# A nanobody against an archaeal KTSC domain-containing protein

A surface that mixes hydrophobic side chains, β-strand backbone and clustered carboxylates sets a binder a difficult problem: it has to cover the nonpolar groups while compensating the polar ones for the water they lose. The target here, a KTSC domain-containing protein from Archaea, presented such a surface to a nanobody. All structures were computer models, and the effects on binding were predicted from them rather than measured.

Target sequence: MTNSKFGQVIAVRKFANGDIELDFYHDDVVTEYRYSSDPSRLGNFPKELAETLASTLSTDICIEIFFGDDGTPTHVELEECDDEDEDDEEEFDEDFVPEES

Starting nanobody: QVQLQESGGGLVQPGSSLRLSCAASGFLSKIIRMHWVRQAPGKGPEWVSSIGKITKTKNYATSVKGRFSISRDNPSKTLYLQMNSLRPEDSAVYYCAREYFEPSYGSPTRKVYRGQGTQVTVSS

In silico complex, binder last:
Amino acid sequence: MTNSKFGQVIAVRKFANGDIELDFYHDDVVTEYRYSSDPSRLGNFPKELAETLASTLSTDICIEIFFGDDGTPTHVELEECDDEDEDDEEEFDEDFVPEES
Amino acid sequence: QVQLQESGGGLVQPGSSLRLSCAASGFLSKIIRMHWVRQAPGKGPEWVSSIGKITKTKNYATSVKGRFSISRDNPSKTLYLQMNSLRPEDSAVYYCAREYFEPSYGSPTRKVYRGQGTQVTVSS
């Protein structure tokens, strides 16, 4: 089971109490992630990872977020969003599976 | 500011092929999908095909599936539409469009930029 998501940070909201909200575009959807600084609340994103993601807002950097089996983020990998298929898209075009239709 | 420039249109007979190109300048960093849209005289715009920037998923309108093929070249930032088995009802101005998010320190805004278009005419 692949337990990762690949995409870009498209919005960052930083709050006076230190909370961080992120909008992450991946797989044609937007997912909101949060770091909460309130120790009595369930934080759903580790602080250090949220700060790392937030730093990519003004960049072309993409992020792969890895999740543990319990759904918690475990680490992230940063890379350029340009996929490294440097030549044309030839290997992958399932829409070119022809039949005589 | 993004500028999109389509090319490759023309006057062709039914059954012919054409390949449209769309070059971009003034690049936007949060591109979601790239699209081909067409508009025949006196009609509203019709979505034709799209390809994702990150997922590379290709989608086609039912009317063109099996005949048209979308592709892109990321290093040159060029979008293509290969059109085979052209029919008179494919005649239209074809536009490329880029769907993107403006990066935001608040609520993100989804936007679309569209080029000036290239004319395709299929006439017997």

Numbering is sequential along each chain and follows no antibody convention. Every replacement was made in the binder, on the running best, which was at first the starting nanobody.

## 1. Glu102Asp

The Glu102Asp mutant was predicted to bind far worse than the start. Glu102, in CDR3, had only grazed target Ile10, yet with aspartate the binder could not be placed confidently. The charge was the same, so side-chain length or backbone preference may have mattered.

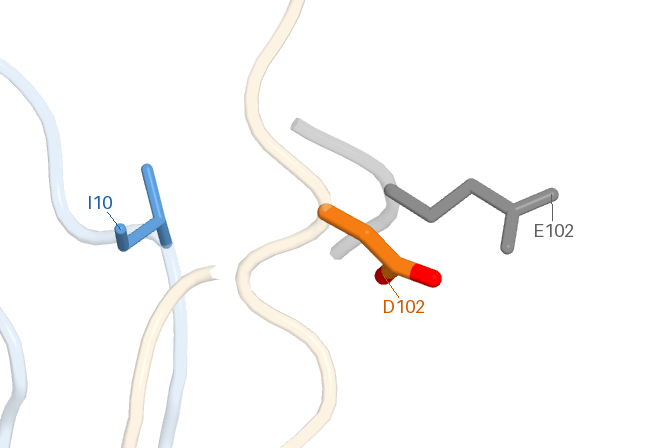
Glu102Asp overlaid on the earlier pose near target Ile10, with the old side chain gray, the new one orange and the target's residues blue. In every panel, a dashed line is a polar contact in that particular model; a bond that most other predictions lack is treated as absent in the text.

## 2. Ser29Thr

Carrying Ser29Thr, the binder formed a stronger predicted interaction than the running best. In CDR1, serine had just brushed target Asp60, whereas threonine packed against it in a shifted pose. The added methyl group probably improved the fit while preserving the hydroxyl. This mutant became the running best.

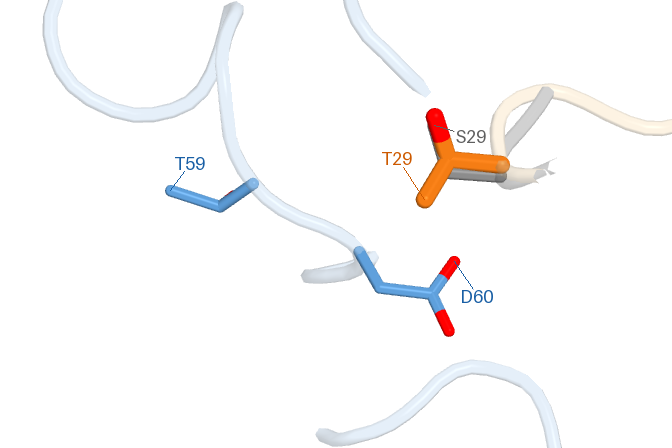
Ser29Thr with target Thr59 and Asp60.

## 3. Thr55Lys

Following Thr55Lys, computed affinity fell sharply. Thr55 of CDR2 had no consistent partner on the target, and the mutant gave no reliable pose. The contacts did not explain the loss, but an acidic target evidently did not favor positive charge everywhere.

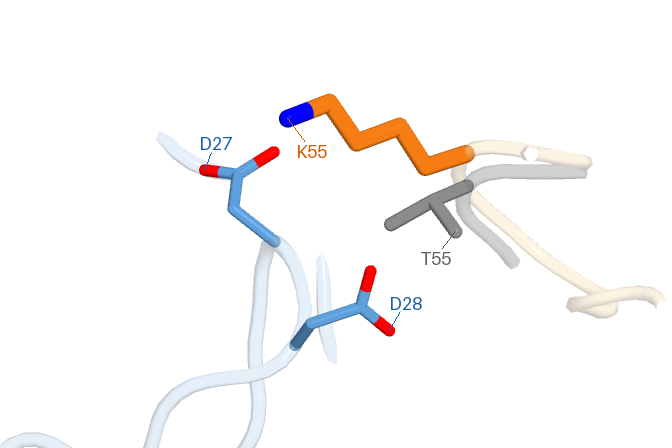
Thr55Lys overlaid on the earlier pose, with target Asp27 and Asp28.

## 4. Arg33Asp

In the Arg33Asp mutant, the binder's modelled hold was much weaker. The CDR1 arginine had made no lasting contact, but aspartate brought a negative charge close to target Asp28, probably repelling it. The binder moved, and although its Asn74 gained packing on target Asp83, its Ser104 lost a backbone hydrogen bond with target Ile10.

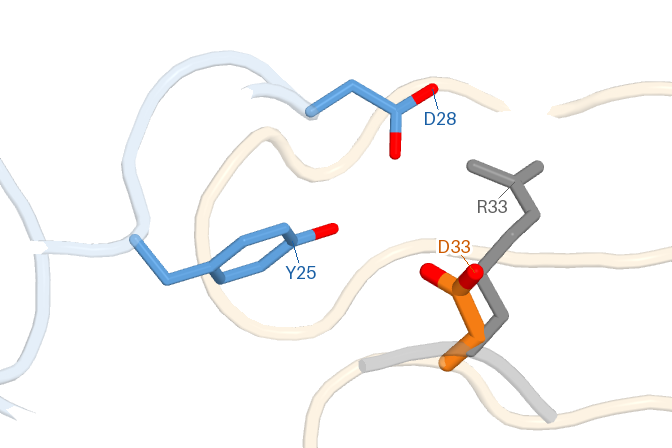
Arg33Asp with target Tyr25 and Asp28.

## 5. Phe101Leu

Phe101Leu was a large predicted setback. The CDR3 phenylalanine had rested on target Ile10, Tyr25 and Val30, and with leucine no dependable arrangement emerged. Leucine, though hydrophobic, presumably lacked the broad, flat face needed to cover this patch.

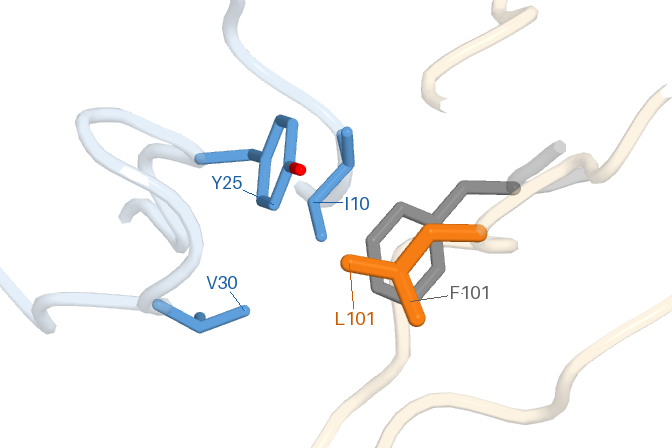
Phe101Leu overlaid on the earlier pose, with target Ile10, Tyr25 and Val30.

## 6. Ile31Gly

Bearing Ile31Gly, the binder was expected to bind much less strongly. Ile31 had made only glancing contact with target Gln8, but its removal left the pose uncertain. Glycine may have loosened CDR1 between Lys30, which hydrogen-bonded to the target backbone, and Ile32, which lay against target Tyr25.

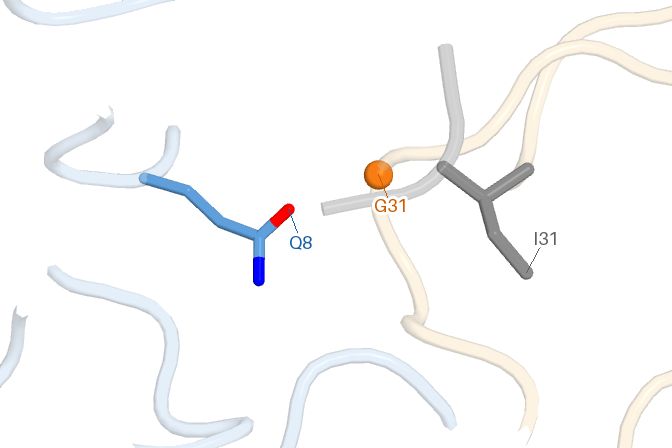
Ile31Gly overlaid on the earlier pose, with target Gln8.

## 7. Pro103Ser

The Pro103Ser mutant bound far worse in the prediction. Pro103 of CDR3 had packed against Leu57 in a target helix, while the serine mutant found no convincing position. A small polar residue probably sacrificed both nonpolar contact and the ring's restraint on the loop.

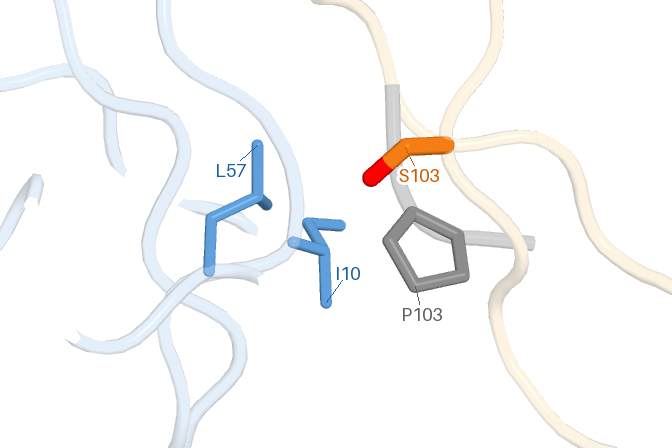
Pro103Ser overlaid on the earlier pose, with target Ile10 and Leu57.

## 8. Ser104Phe

With Ser104Phe, the modelled interaction was far weaker than that of the running best. Ser104 had joined CDR3 to target Ile10 and Val12 through backbone-to-backbone hydrogen bonds, and the mutant could not be placed with confidence. Such pairing requires close approach, which a bulky ring may have obstructed.

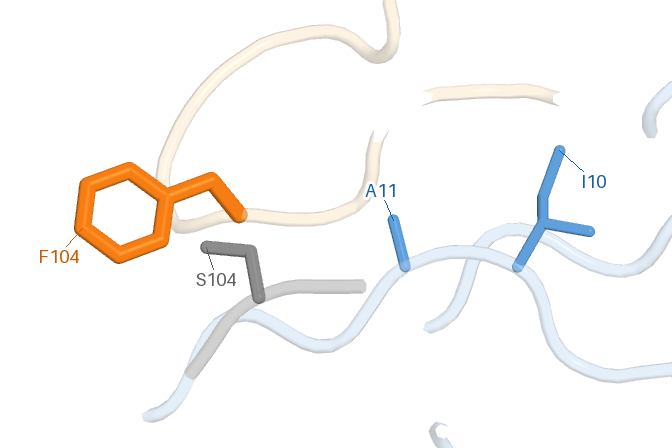
Ser104Phe with target Ile10 and Ala11.

## 9. Glu102Arg

Predicted affinity decreased steeply after Glu102Arg. The glutamate's marginal contact with target Ile10 gave way to an unreliable pose. Since both shortening and charge reversal were costly, Glu102 may have supported the shape of CDR3, although its target contacts offered no explanation.

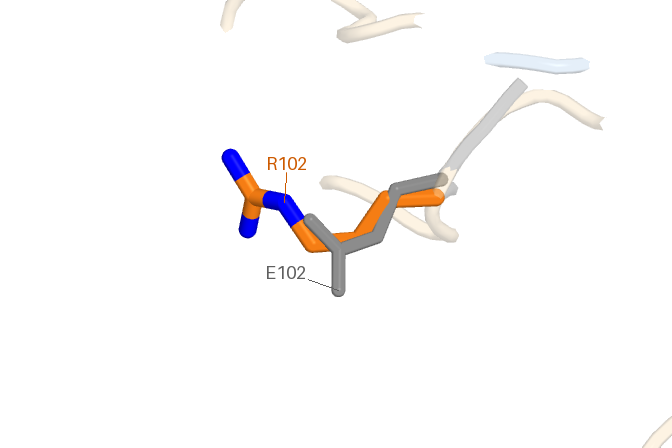
Glu102Arg, with no target residue near enough to be drawn.

## 10. Ile54Val

In the Ile54Val mutant, the computed hold on the target was far weaker. Ile54 of CDR2 had fitted against target Phe6, Gly7, Gln8 and Cys62. Valine kept the others but no longer reached Gly7. So large a penalty for one carbon suggested a recess that needed complete filling.

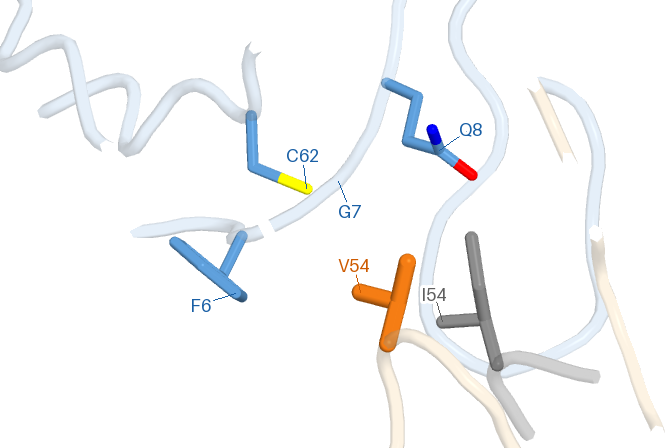
Ile54Val with target Phe6, Gly7, Gln8 and Cys62.

## 11. Pro108Val

Pro108Val amounted to a major setback in predicted binding. This CDR3 proline had lain against target Ile10 and Ala11, and valine yielded no trustworthy pose. The two residues are nonpolar and similar in size, so the ring's shape and backbone constraint were the likelier requirement.

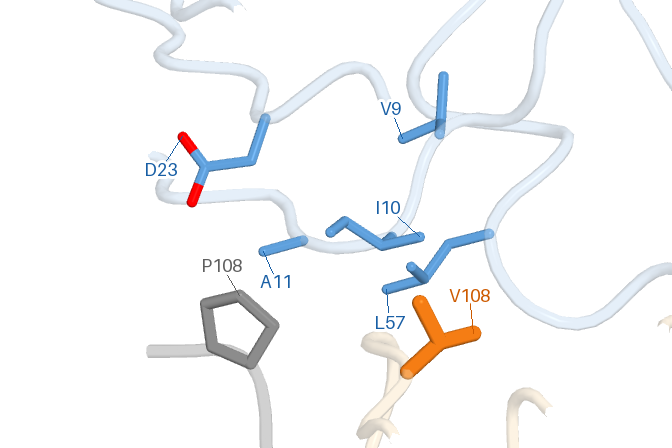
Pro108Val overlaid on the earlier pose, with target Val9, Ile10, Ala11, Asp23 and Leu57.

## 12. Lys58His

Bearing Lys58His, the binder was predicted to bind much less strongly. Lys58 of CDR2 had packed against Glu90 in the target's acidic tail, but with histidine the binder's placement was uncertain. Shorter and mostly neutral, histidine was probably a poorer partner for these carboxylates.

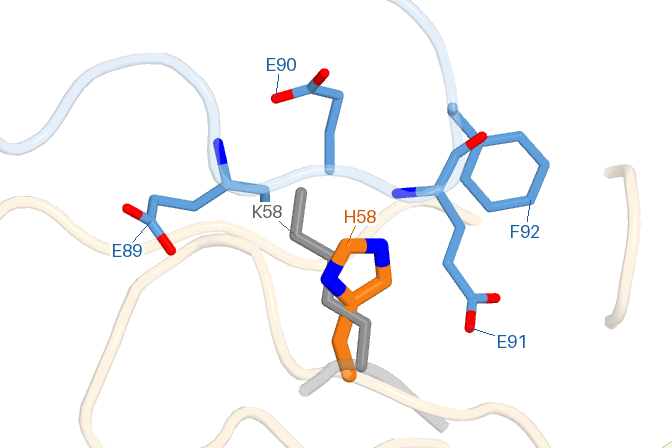
Lys58His overlaid on the earlier pose, with target Glu89, Glu90, Glu91 and Phe92.

## 13. Ile32Trp

The Ile32Trp mutant was computed to bind far worse. Isoleucine had seated CDR1 against target Tyr25, whereas tryptophan left no well-defined complex. An indole can pack favorably with tyrosine, but here it may have been too large for the space.

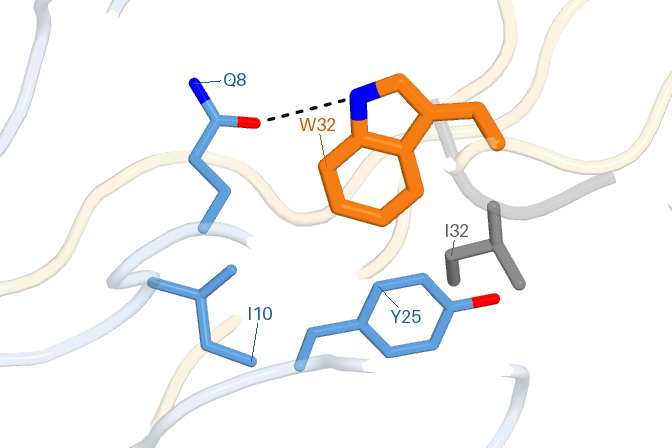
Ile32Trp with target Gln8, Ile10 and Tyr25.

## 14. Arg33Tyr

Carrying Arg33Tyr, the binder formed a stronger modelled interaction than the running best. Where arginine had lacked a stable partner, tyrosine packed against target Asp28 and hydrogen-bonded to it. The pose adjusted, and binder Ile31 gained a backbone hydrogen bond to target Gln8. A donor on a rigid ring apparently suited Asp28 better than either a flexible cation or another carboxylate. This mutant, which retained Thr29, became the running best.

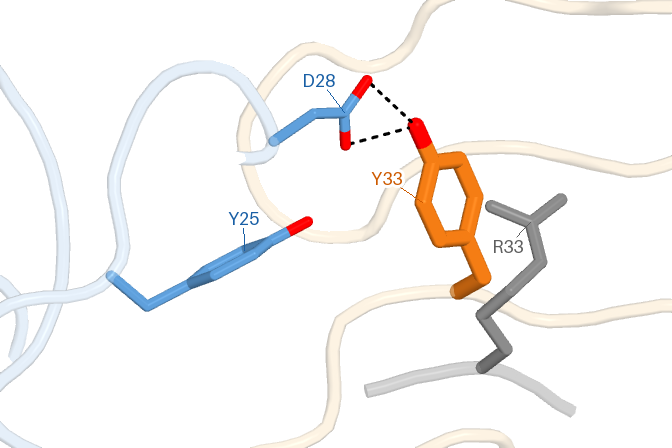
Arg33Tyr with target Tyr25 and Asp28.

## 15. Tyr105Lys

Following Tyr105Lys, expected affinity dropped greatly. The CDR3 tyrosine had leaned on target Leu57, but lysine made no persistent contact. The binder shifted, and its Ile31 lost the hydrogen bond to target Gln8. A mobile, charged side chain was presumably poor cover for a leucine.

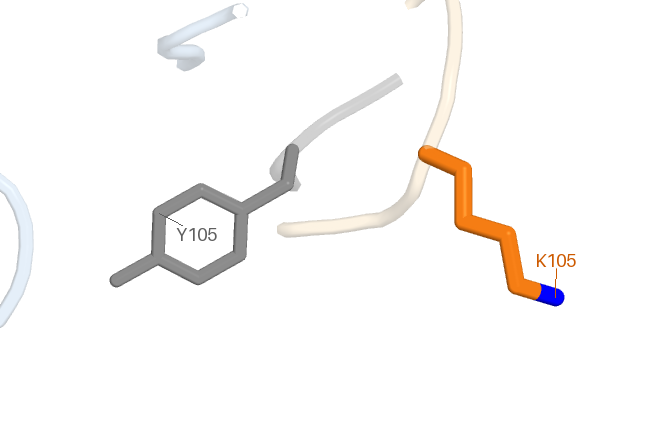
Tyr105Lys, with the earlier binder overlaid on the new pose and no target residue near enough to be drawn.

## 16. Lys53Phe

In the Lys53Phe mutant, the predicted hold was about unchanged. Lys53 of CDR2 had formed a salt bridge with target Asp60 and packed on Asp82, while phenylalanine met target Cys81 instead. In the altered pose, binder Phe27 and Thr29 gained packing on target Asp60, and binder Lys58 formed a salt bridge with target Asp88. Gains and losses seemed to cancel, and the replacement was not carried forward.

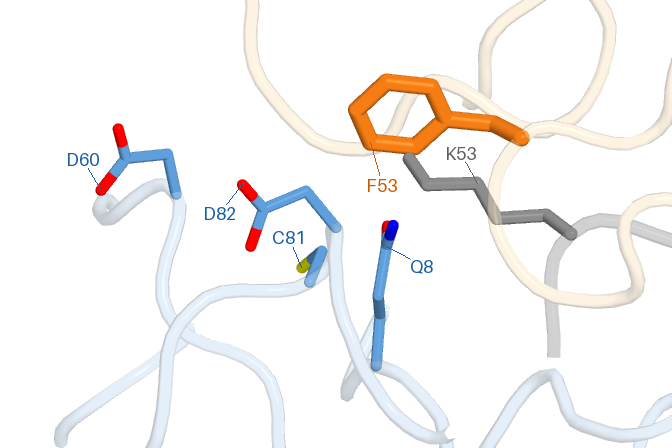
Lys53Phe with target Gln8, Asp60, Cys81 and Asp82.

## 17. Pro103Ile

Pro103Ile was a severe setback in the prediction. Proline's contact with target Leu57 gave way to an uncertain pose, as it had with serine. Because neither a polar nor a hydrophobic residue could stand in, proline's geometry probably counted for more than its nonpolar character alone.

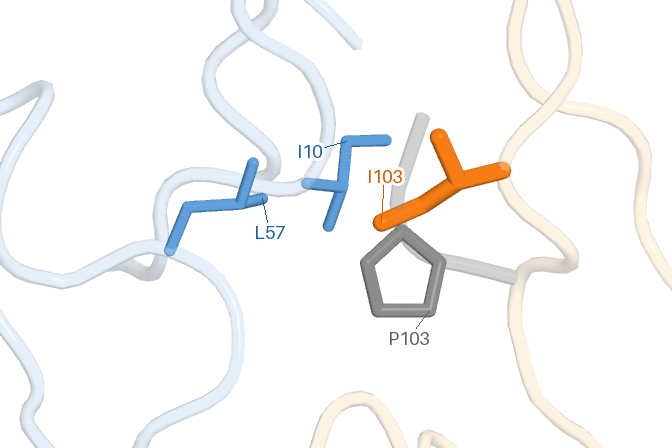
Pro103Ile with target Ile10 and Leu57.

## 18. Ser107Gly

Bearing Ser107Gly, the binder was modelled to bind much less strongly. Ser107 of CDR3 had only skimmed target Arg13, and glycine kept no regular contact. As the pose moved, binder Lys53 lost its packing on target Asp82, Pro103 left target Leu57, and Ser104 lost its backbone bond with target Ile10. Added flexibility may have unsettled the whole loop.

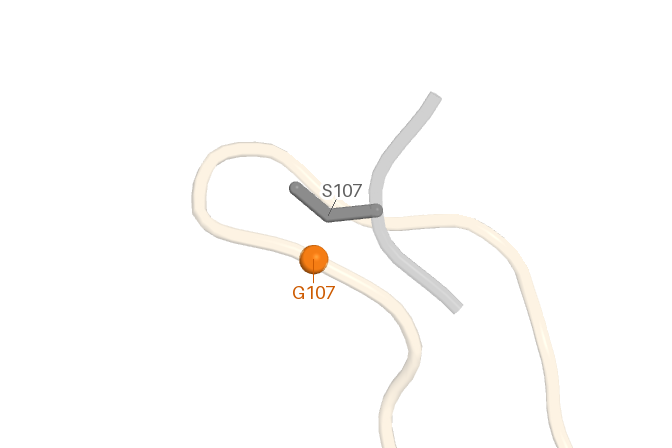
Ser107Gly, with no target residue near enough to be drawn.

## The resulting design

The best design overall was the mutant of section 14, carrying Ser29Thr and Arg33Tyr. It was predicted to bind far better than the start, and its interface was modelled with moderate confidence.

Final nanobody: QVQLQESGGGLVQPGSSLRLSCAASGFLTKIIYMHWVRQAPGKGPEWVSSIGKITKTKNYATSVKGRFSISRDNPSKTLYLQMNSLRPEDSAVYYCAREYFEPSYGSPTRKVYRGQGTQVTVSS

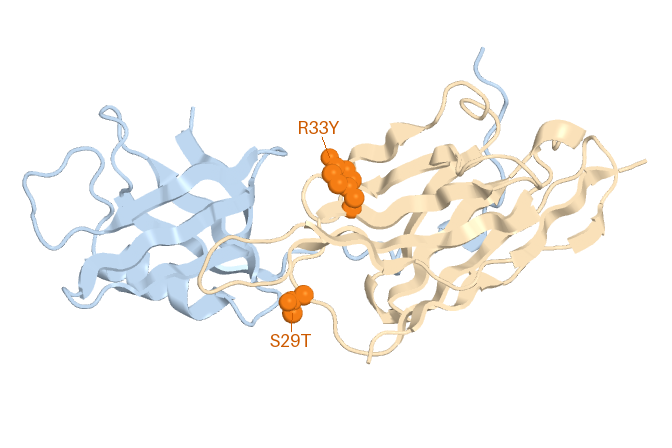
The final complex, with the target pale blue, the binder pale orange and the side chains that differ from the start as orange spheres.

## What the target asked of a binder

The predictions favored a CDR3 that paired with the target's strand and covered the nonpolar groups beside it. A small residue, Ser104, bonded through its backbone to target Ile10 and Val12, as Gly106 did to target Arg13. Aromatic rings were preferred at Phe101, against target Ile10 and Tyr25, and at Tyr105, against target Leu57. Prolines at 103 and 108 supplied packing and probably loop shape.

In CDR1, the models favored Thr29, which finally rested on target Thr59, a compact hydrophobe at Ile32, and a hydrogen-bonding ring at Tyr33 facing target Asp28. Binder Lys30, never varied, bonded to the target backbone. In CDR2 they favored the full length of Ile54 and a lysine at 58, which finally paired with target Glu91, while position 53 accepted lysine or phenylalanine.

The predictions argued against negative charge beside target Asp28, large rings at binder positions 32 and 104, lysine at 55 and 105, and glycine at 31 and 107. They also favored keeping Glu102, which, like Thr55 and Ser107, hardly met the target yet was costly to replace.